Editing a helical minibinder against a DUF3024 protein

The target is a DUF3024 domain-containing protein from Desulfuromonas sp., and the starting design is a 74-residue minibinder that lays two helices against it. Helix 1 runs from the target's strands around Phe60 to its C-terminal loop, while helix 2 covers the region around target Trp26 and Leu27 and reaches Arg48 and Arg50. All structures and outcomes here come from prediction, and real binding may differ.

Target sequence: MALPQLLHKRAERLLDEYCRTRVPSWLKEELRLEFTIESETATVFQERRRCQGSCEWFRFPLAQFRYSEELNQWSLHHYDEQQQWRLYLNVNPSLDLNKLIQAVDADPMGFFWG

Starting binder: QSVEEFFYRHRRAFRKKIKKFRARFAEALHRFLQGKKHSHKDRQRVEQLMKKFRLIILILQIIFFREAEERMQQ

In silico complex, binder last:
């Protein structure tokens, strides 16, 4: 089941704002953020240039937000060293997606940005 | 080995390399926040410091990955 239209538009706005603003413009030649929203899952990817001046970009998972229709809340997941999405335990699930995005940005344990 | 495996292996190595730097920042931030009532101006200063710290970490990581990739190609 796809996200309700209001939640989808809010998620799109918040993630677009984060992806466009997190990396300063002078660094976007090396690193950029993209996101997708499919079904009830929003996934943020970092894209890194392989070599300076190269046209090749490599996409790596950064964070994933899963909406639970039953609980009416988002949960935050990180991509671990075993290449699996794991629930991020340092923040509770929340209807407030921006709260979870800010947890990714703060990243006190280095689980998202390293 | 895949590009993905390369990235996550070196990300782990990077986290170990900056562990002390990250710990010093966390300690300084904790000490600043502990036991004091903080004004709006103080909170803005903390927010700006955190943004700078996160940017420094990002730049260091990019440099680290560049050096690791160059060594592998040699």
């Amino acid at each position: 089941m796809a996200l309700p239209q209001l939640l989808h538009k809010r998620a799109e706005r918040l993630l677009d704002e984060y992806c466009r603003t997190r990396v300063p413009s002078w660094l976007k030649e090396e690193l950029r953020l993209e996101f997708t929203i499919e079904s009830e899952t929003a996934t943020v990817f970092q894209e890194r240039r392989r070599c300076q001046g190269s046209c090749e970009w490599f996409r790596f998972p950064l964070a994933q937000f899963r909406y639970s229709e039953e609980l009416n809340q988002w949960s935050l997941h990180h991509y671990d060293e075993q290449q699996q999405w794991r629930l991020y335990l340092n923040v509770n699930p929340s209807l407030d997606l921006n709260k979870l995005i800010q947890a990714v940005d703060a990243d006190p344990m280095g689980f998202f940005w390293g | 080995q895949s590009v993905e495996e390369f990235f996550y292996r070196h990300r782990r190595a990077f986290r170990k390399k900056i562990k002390k730097f990250r710990a010093r920042f966390a300690e300084a931030l904790h000490r600043f926040l502990q036991g004091k009532k903080h004004s709006h101006k103080d909170r803005q200063r903390v927010e700006q410091l955190m943004k700078k710290f996160r940017l420094i970490i990002l730049i260091l990581q990019i440099i680290f990955f560049r050096e690791a990739e160059e060594r592998m190609q040699q």

Each trial edits the baseline, the best design so far. The first is E4Q/I57V. Glu4 in helix 1 rests on target Phe60, and Ile57 in helix 2 just grazes target Gly114. Checked in silico, the pair looks like an upgrade and becomes the baseline. Gln4 keeps its contact and adds a hydrogen bond to the backbone of target Arg59, while Val57 makes no lasting contact. An amide can donate a hydrogen bond where a carboxylate cannot, which may help, though some contacts elsewhere are lost.

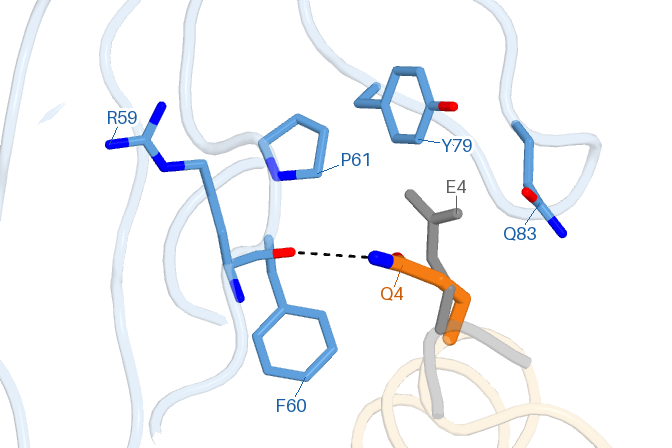
E4Q near target Arg59 and Phe60, with the old side chain gray, the new one orange and target residues blue. These views use one predicted model apiece and draw its polar contacts as dashes; the discussion ignores those that don't recur across predictions.

Next is R11F/R54W. Arg11 in helix 1 hydrogen-bonds to the backbone of target Phe112 and touches Gly114. Arg54 in helix 2 meets target Asp105 and Ala106, forming a salt bridge and a backbone hydrogen bond with the aspartate. The variant is predicted to be strongly affinity-reducing, with no reliable placement on the target. Losing polar contacts on both helices at once may be too much.

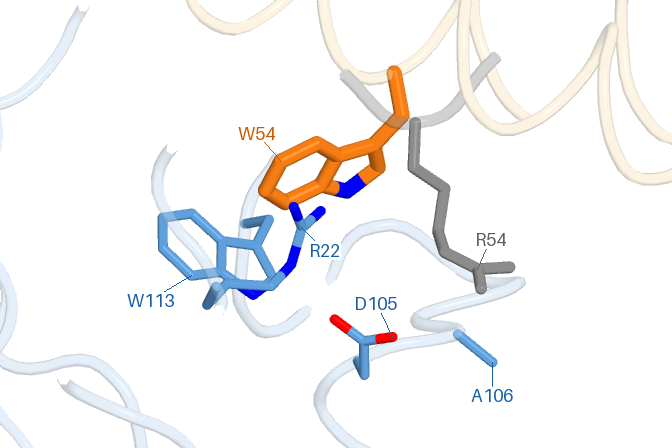
R54W beside target Asp105, Ala106 and Trp113.

R15F/Q61L replaces Arg15, which hydrogen-bonds to the backbone of target Gly110 and touches Gly114, and Gln61 in helix 2, which hydrogen-bonds to target Arg48 and the Trp113 backbone. With these edits, the complex is expected to form far less readily. Its arrangement is uncertain, but neither new side chain can hydrogen-bond, a plausible handicap beside exposed backbone.

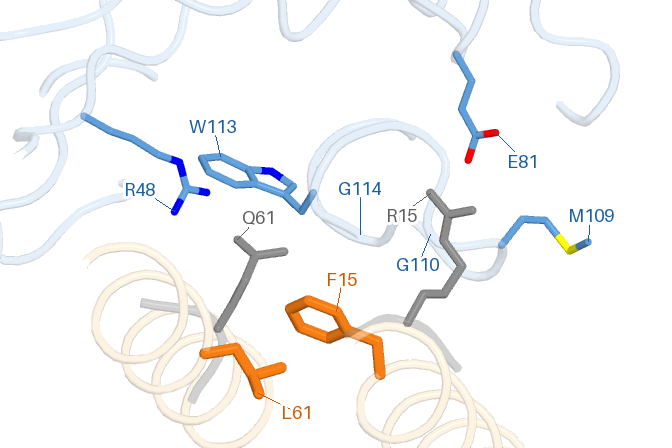
R15F/Q61L laid onto the baseline's pose, near target Arg48, Gly110, Trp113 and Gly114.

R12K/R54E changes Arg12, which only brushes target Glu81, and reverses the charge of Arg54, the partner of target Asp105. In silico it looks like a wash, so the baseline stays. Neither new residue holds a steady contact, while binder Gln4 and Tyr8 gain contacts with target Gln83 and Glu81, respectively. The Asp105 salt bridge seems dispensable, at least with these adjustments.

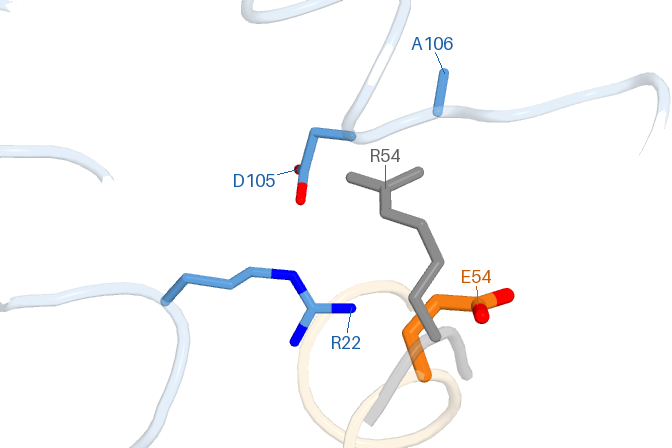
R54E with target Arg22, Asp105 and Ala106.

I59A/R66D alters two helix 2 residues: Ile59, which lies against target Trp26, and Arg66, which forms a salt bridge with target Glu30. The prediction classes it as sharply affinity-reducing and finds no convincing pose. Alanine offers the tryptophan little surface, and aspartate would put a negative charge near another. Either could account for the drop.

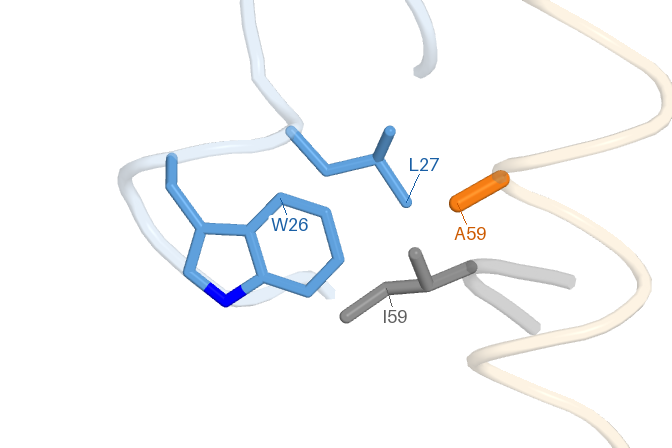
I59A beside target Trp26 and Leu27.

R11W/R54K returns to the arginines that meet the target's Phe112 backbone and Asp105. The modelled complex forms less readily. Lys54 keeps the salt bridge, and Trp11 settles against target Phe60 and Trp113 without the old hydrogen bond. Binder Val3 and Gln4 lose their hold on target Phe60, so the large ring may be nudging helix 1 out of place.

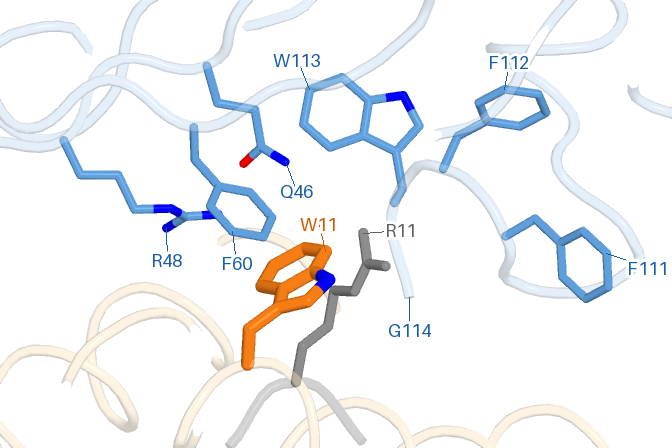
R11W among target Phe60, Phe112 and Trp113.

E5N/F7W/Q61Y combines Glu5, which has no regular partner, Phe7, which packs against target Arg48 and Phe60, and Gln61, which also bonds to Arg48. The computed result is a major downgrade, with no trustworthy pose. Enlarging two side chains around the same target arginine could crowd the interface, though the three edits cannot be separated.

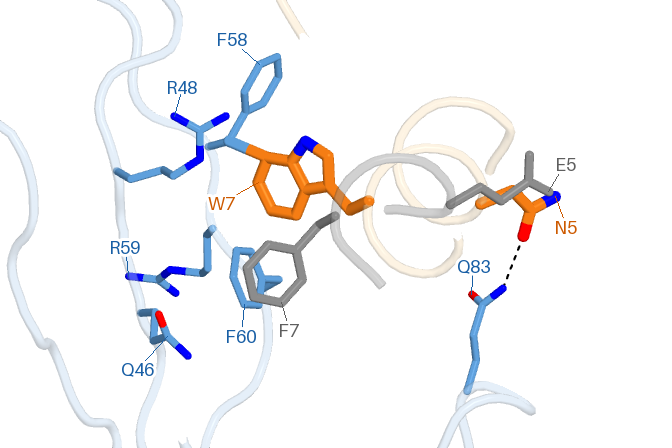
F7W and E5N near target Arg48, Phe60 and Gln83.

F7Y/F65N edits the same Phe7 along with Phe65 in helix 2, another ring resting on target Arg48. This variant is predicted to be strongly affinity-reducing and cannot be placed with confidence. Tyrosine adds a hydroxyl and asparagine removes a ring, which suggests that the flat face of the arginine and its surroundings prefer nonpolar aromatic cover.

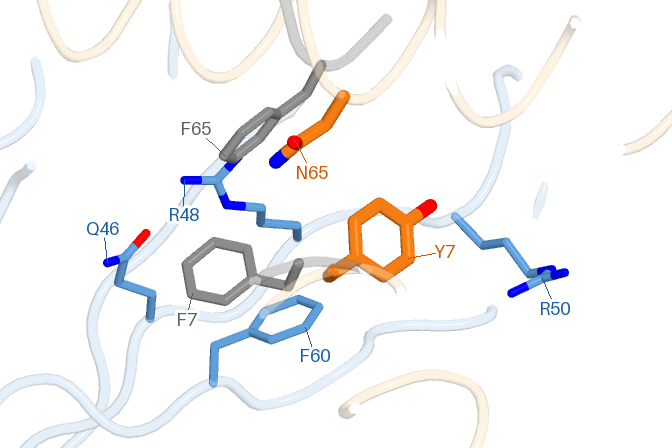
F7Y/F65N around target Gln46, Arg48, Arg50 and Phe60.

R11W/I59Y puts large rings in place of Arg11, at the target's C-terminal loop, and Ile59, on target Trp26. The complex is computed to form much less readily, and its geometry is unresolved. Trp11 still allowed a pose when paired with Lys54, so suspicion falls on Tyr59, perhaps too bulky for its spot, or on the combination.

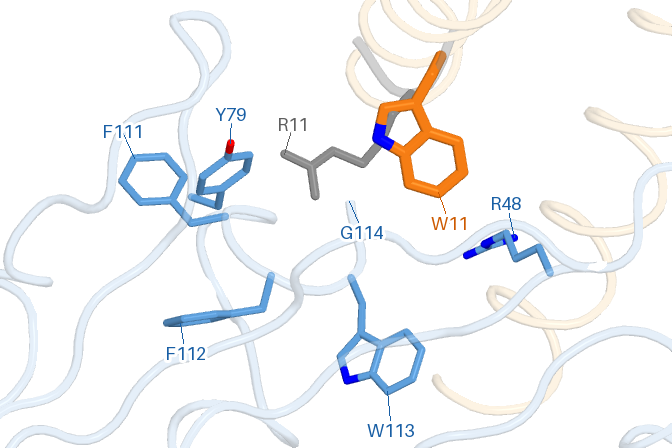
R11W laid onto the baseline's pose, near target Phe111, Phe112, Trp113 and Gly114.

Y8R/E69A changes Tyr8 in helix 1, which leans on target Tyr79, and Glu69 in helix 2, which touches target Arg50 and Gln52 and forms a salt bridge with the arginine. Checked in silico, it looks like a downgrade. Arg8 meets target Gln83 in place of Tyr79, and Ala69 keeps only a touch on Arg50. Lost ring packing, the lost charge pair or both could be responsible.

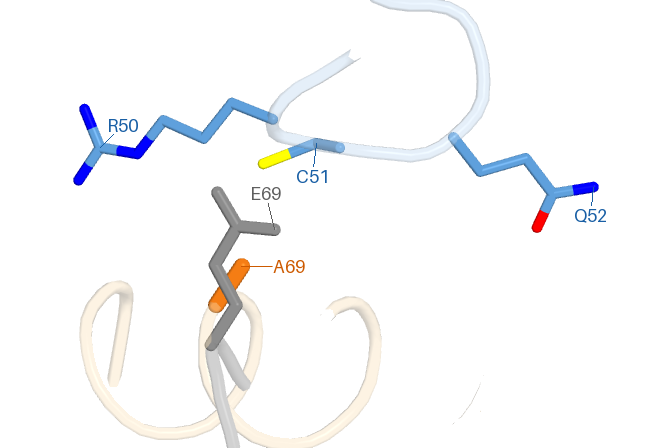
E69A beside target Arg50, Cys51 and Gln52.

R15Y/Q61K/Q73L replaces Arg15 at the target's Gly110 backbone, Gln61 at target Arg48 and Trp113, and Gln73, which touches target Gln52. Its predicted class is severely affinity-reducing, and no dependable pose emerges. Lys61 would bring a positive charge up to the target arginine, and tyrosine may be a poor substitute for Arg15 along the loop.

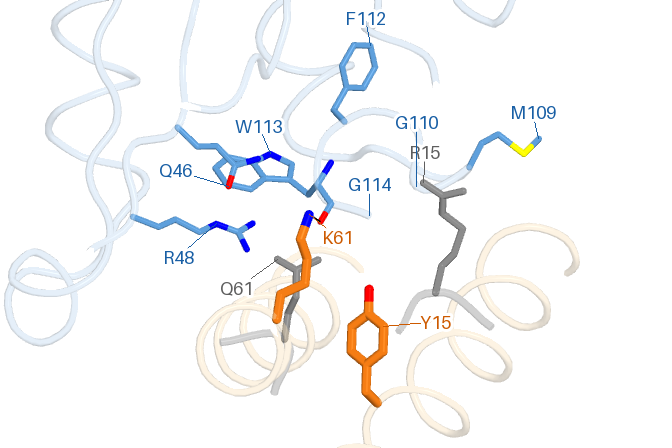
Q61K and R15Y with target Arg48, Gly110, Trp113 and Gly114.

R22K/L58K changes the binder's Arg22 in helix 1, hydrogen-bonded to the backbone of target Gly114, and Leu58 in helix 2, nestled against target Leu31 and Trp113. The complex is expected to form far less readily, with no clear placement. Burying a lysine in a hydrophobic patch is usually costly, making L58K the likelier cause, though it is not tested alone.

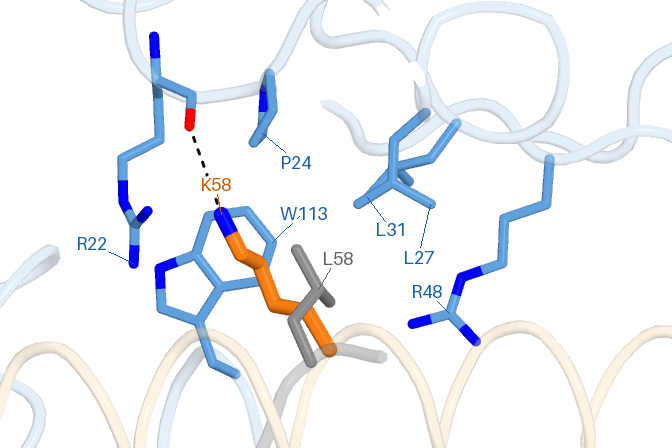
L58K among target Leu27, Leu31 and Trp113.

R54W/I59V revisits Arg54, paired with target Asp105, and Ile59, against target Trp26. In silico this looks like a step down. Trp54 leaves the aspartate for target Trp113, and Val59 still reaches Trp26. Since the variant with Glu54 also lacks the salt bridge and holds level, tryptophan's bulk or valine's smaller surface seems a better explanation than lost charge.

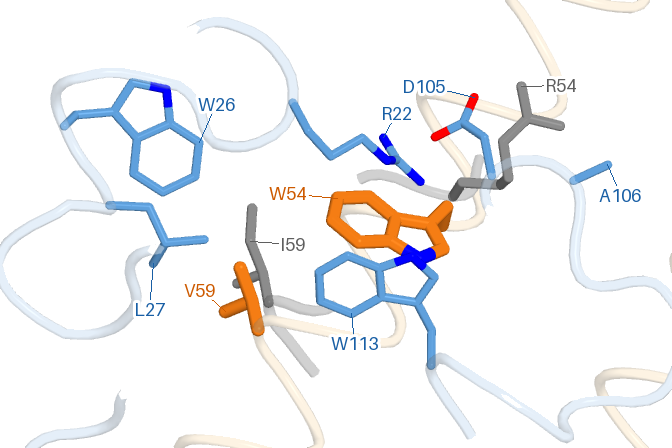
R54W/I59V near target Trp26, Asp105 and Trp113.

E5D/R11K shortens Glu5, which has no steady contact, and swaps Arg11, the hydrogen-bond donor to the target's Phe112 backbone. It is predicted to be affinity-neutral and is not kept. Asp5 gains a hydrogen bond to target Gln83, and Lys11 bonds to the backbones of target Phe111 and Phe112. Lysine apparently can do arginine's job here.

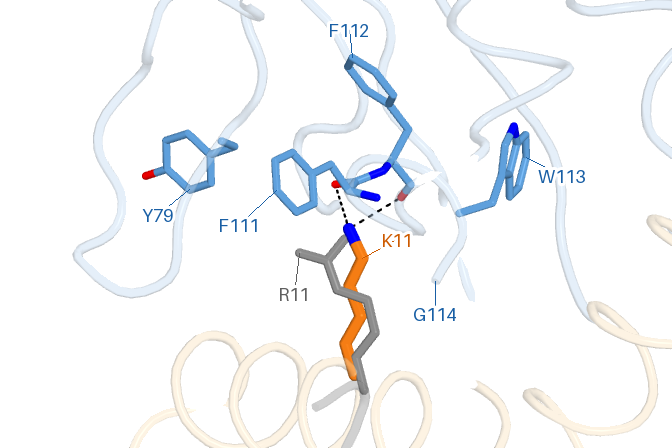
R11K beside target Phe111 and Phe112.

F25V/Q61S reduces Phe25 in helix 1, which makes no steady target contact, and Gln61, which links target Arg48 and Trp113. The modelled complex forms more readily, and this becomes the baseline. Val25 stays off the target, and Ser61 keeps only the bond to Arg48. Binder Arg11 switches to the target's Tyr79 backbone, while binder Tyr8 and Phe14 gain contacts. A small polar residue at 61 may let the helices seat better, but F25V could contribute indirectly.

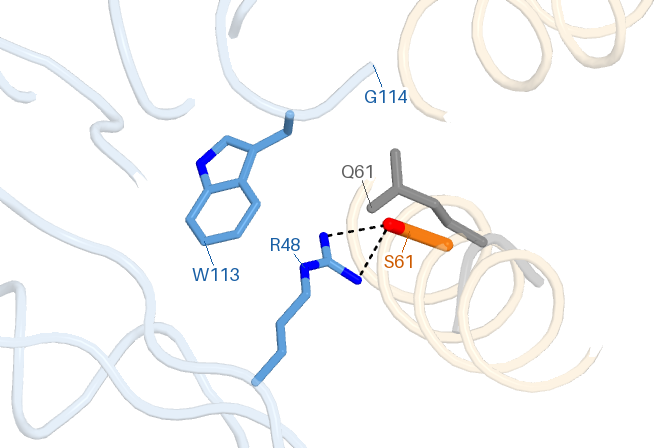
Q61S with target Arg48, Trp113 and Gly114.

R15G/I18V trims two helix 1 residues: Arg15, now only skimming target Gly110 and Phe111, and Ile18, which packs against target Gly114. The computed verdict is a downgrade. Gly15 has no steady contact and Val18 hardly reaches its partner. Thinner cover of the loop may matter, as may glycine's tendency to destabilize a helix.

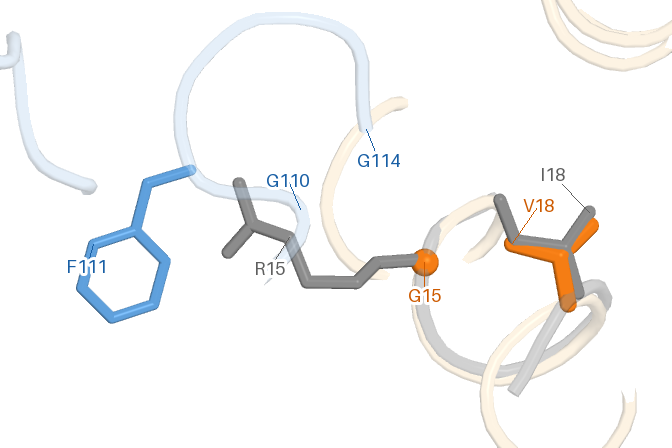
R15G/I18V along target Gly110, Phe111 and Gly114.

Y8F/I62V/E69L changes Tyr8 on target Tyr79 and Gln83, Ile62 in helix 2 on target Leu27, Glu30 and Leu31, and Glu69 at its salt bridge with target Arg50. It is predicted to be affinity-enhancing and becomes the baseline. Phe8 extends its packing to target Asp80 and Glu81, Val62 keeps the same neighbors, and Leu69 packs against target Arg50 and Phe58. Broader packing seems to outweigh the lost salt bridge, although no single edit can be credited.

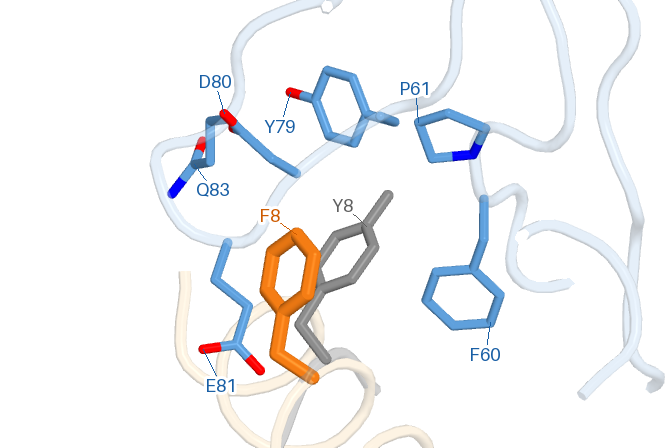
Y8F among target Tyr79, Asp80, Glu81 and Gln83.

That variant is the best design overall, carrying E4Q/Y8F/F25V/I57V/Q61S/I62V/E69L. It has a confidently modelled interface and is predicted to bind far better than the start.

Final binder: QSVQEFFFRHRRAFRKKIKKFRARVAEALHRFLQGKKHSHKDRQRVEQLMKKFRLIVLILSVIFFREALERMQQ

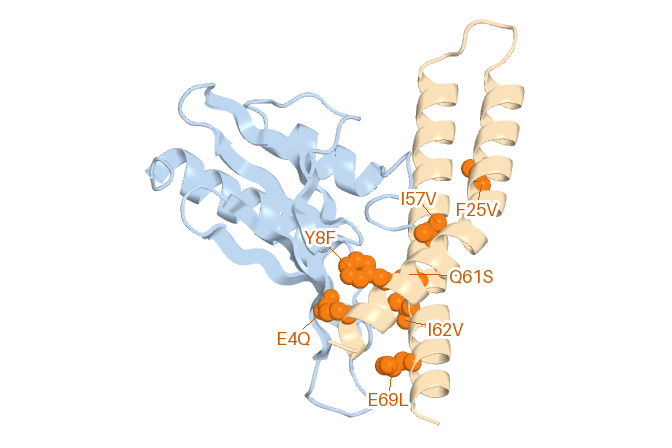
The final complex, with the target pale blue, the binder pale orange and side chains that differ from the start as orange spheres.

What the predictions favor against this target is close nonpolar packing with a few well-placed polar groups, bearing in mind that every edit was tried alongside others. On helix 2, that means aliphatic residues: Leu58 and Val62 against target Leu27 and Leu31, and Ile59 against target Trp26. Around the target's strands, it means phenylalanine at binder positions 7 and 65 near Arg48 and Phe60, phenylalanine at 8 beside Tyr79, and leucine at 69 across Arg50 and Phe58.

For polar contacts, the predictions favor a small residue such as serine at 61, facing target Arg48, and retaining Arg66 opposite target Glu30. Long basic side chains at binder positions 11, 15 and 22 suit the target's exposed backbone at Tyr79 and along its C-terminal loop. The salt bridges from binder positions 54 and 69 appear optional. The changes to avoid, by the same predictions, are aromatic rings at 11, 15, 54 or 59, shrinking Ile59, glycine at 15, charge at 58, an acid at 66, substitutions for Phe7 or Phe65, and bulky, hydrophobic or positive residues at 61.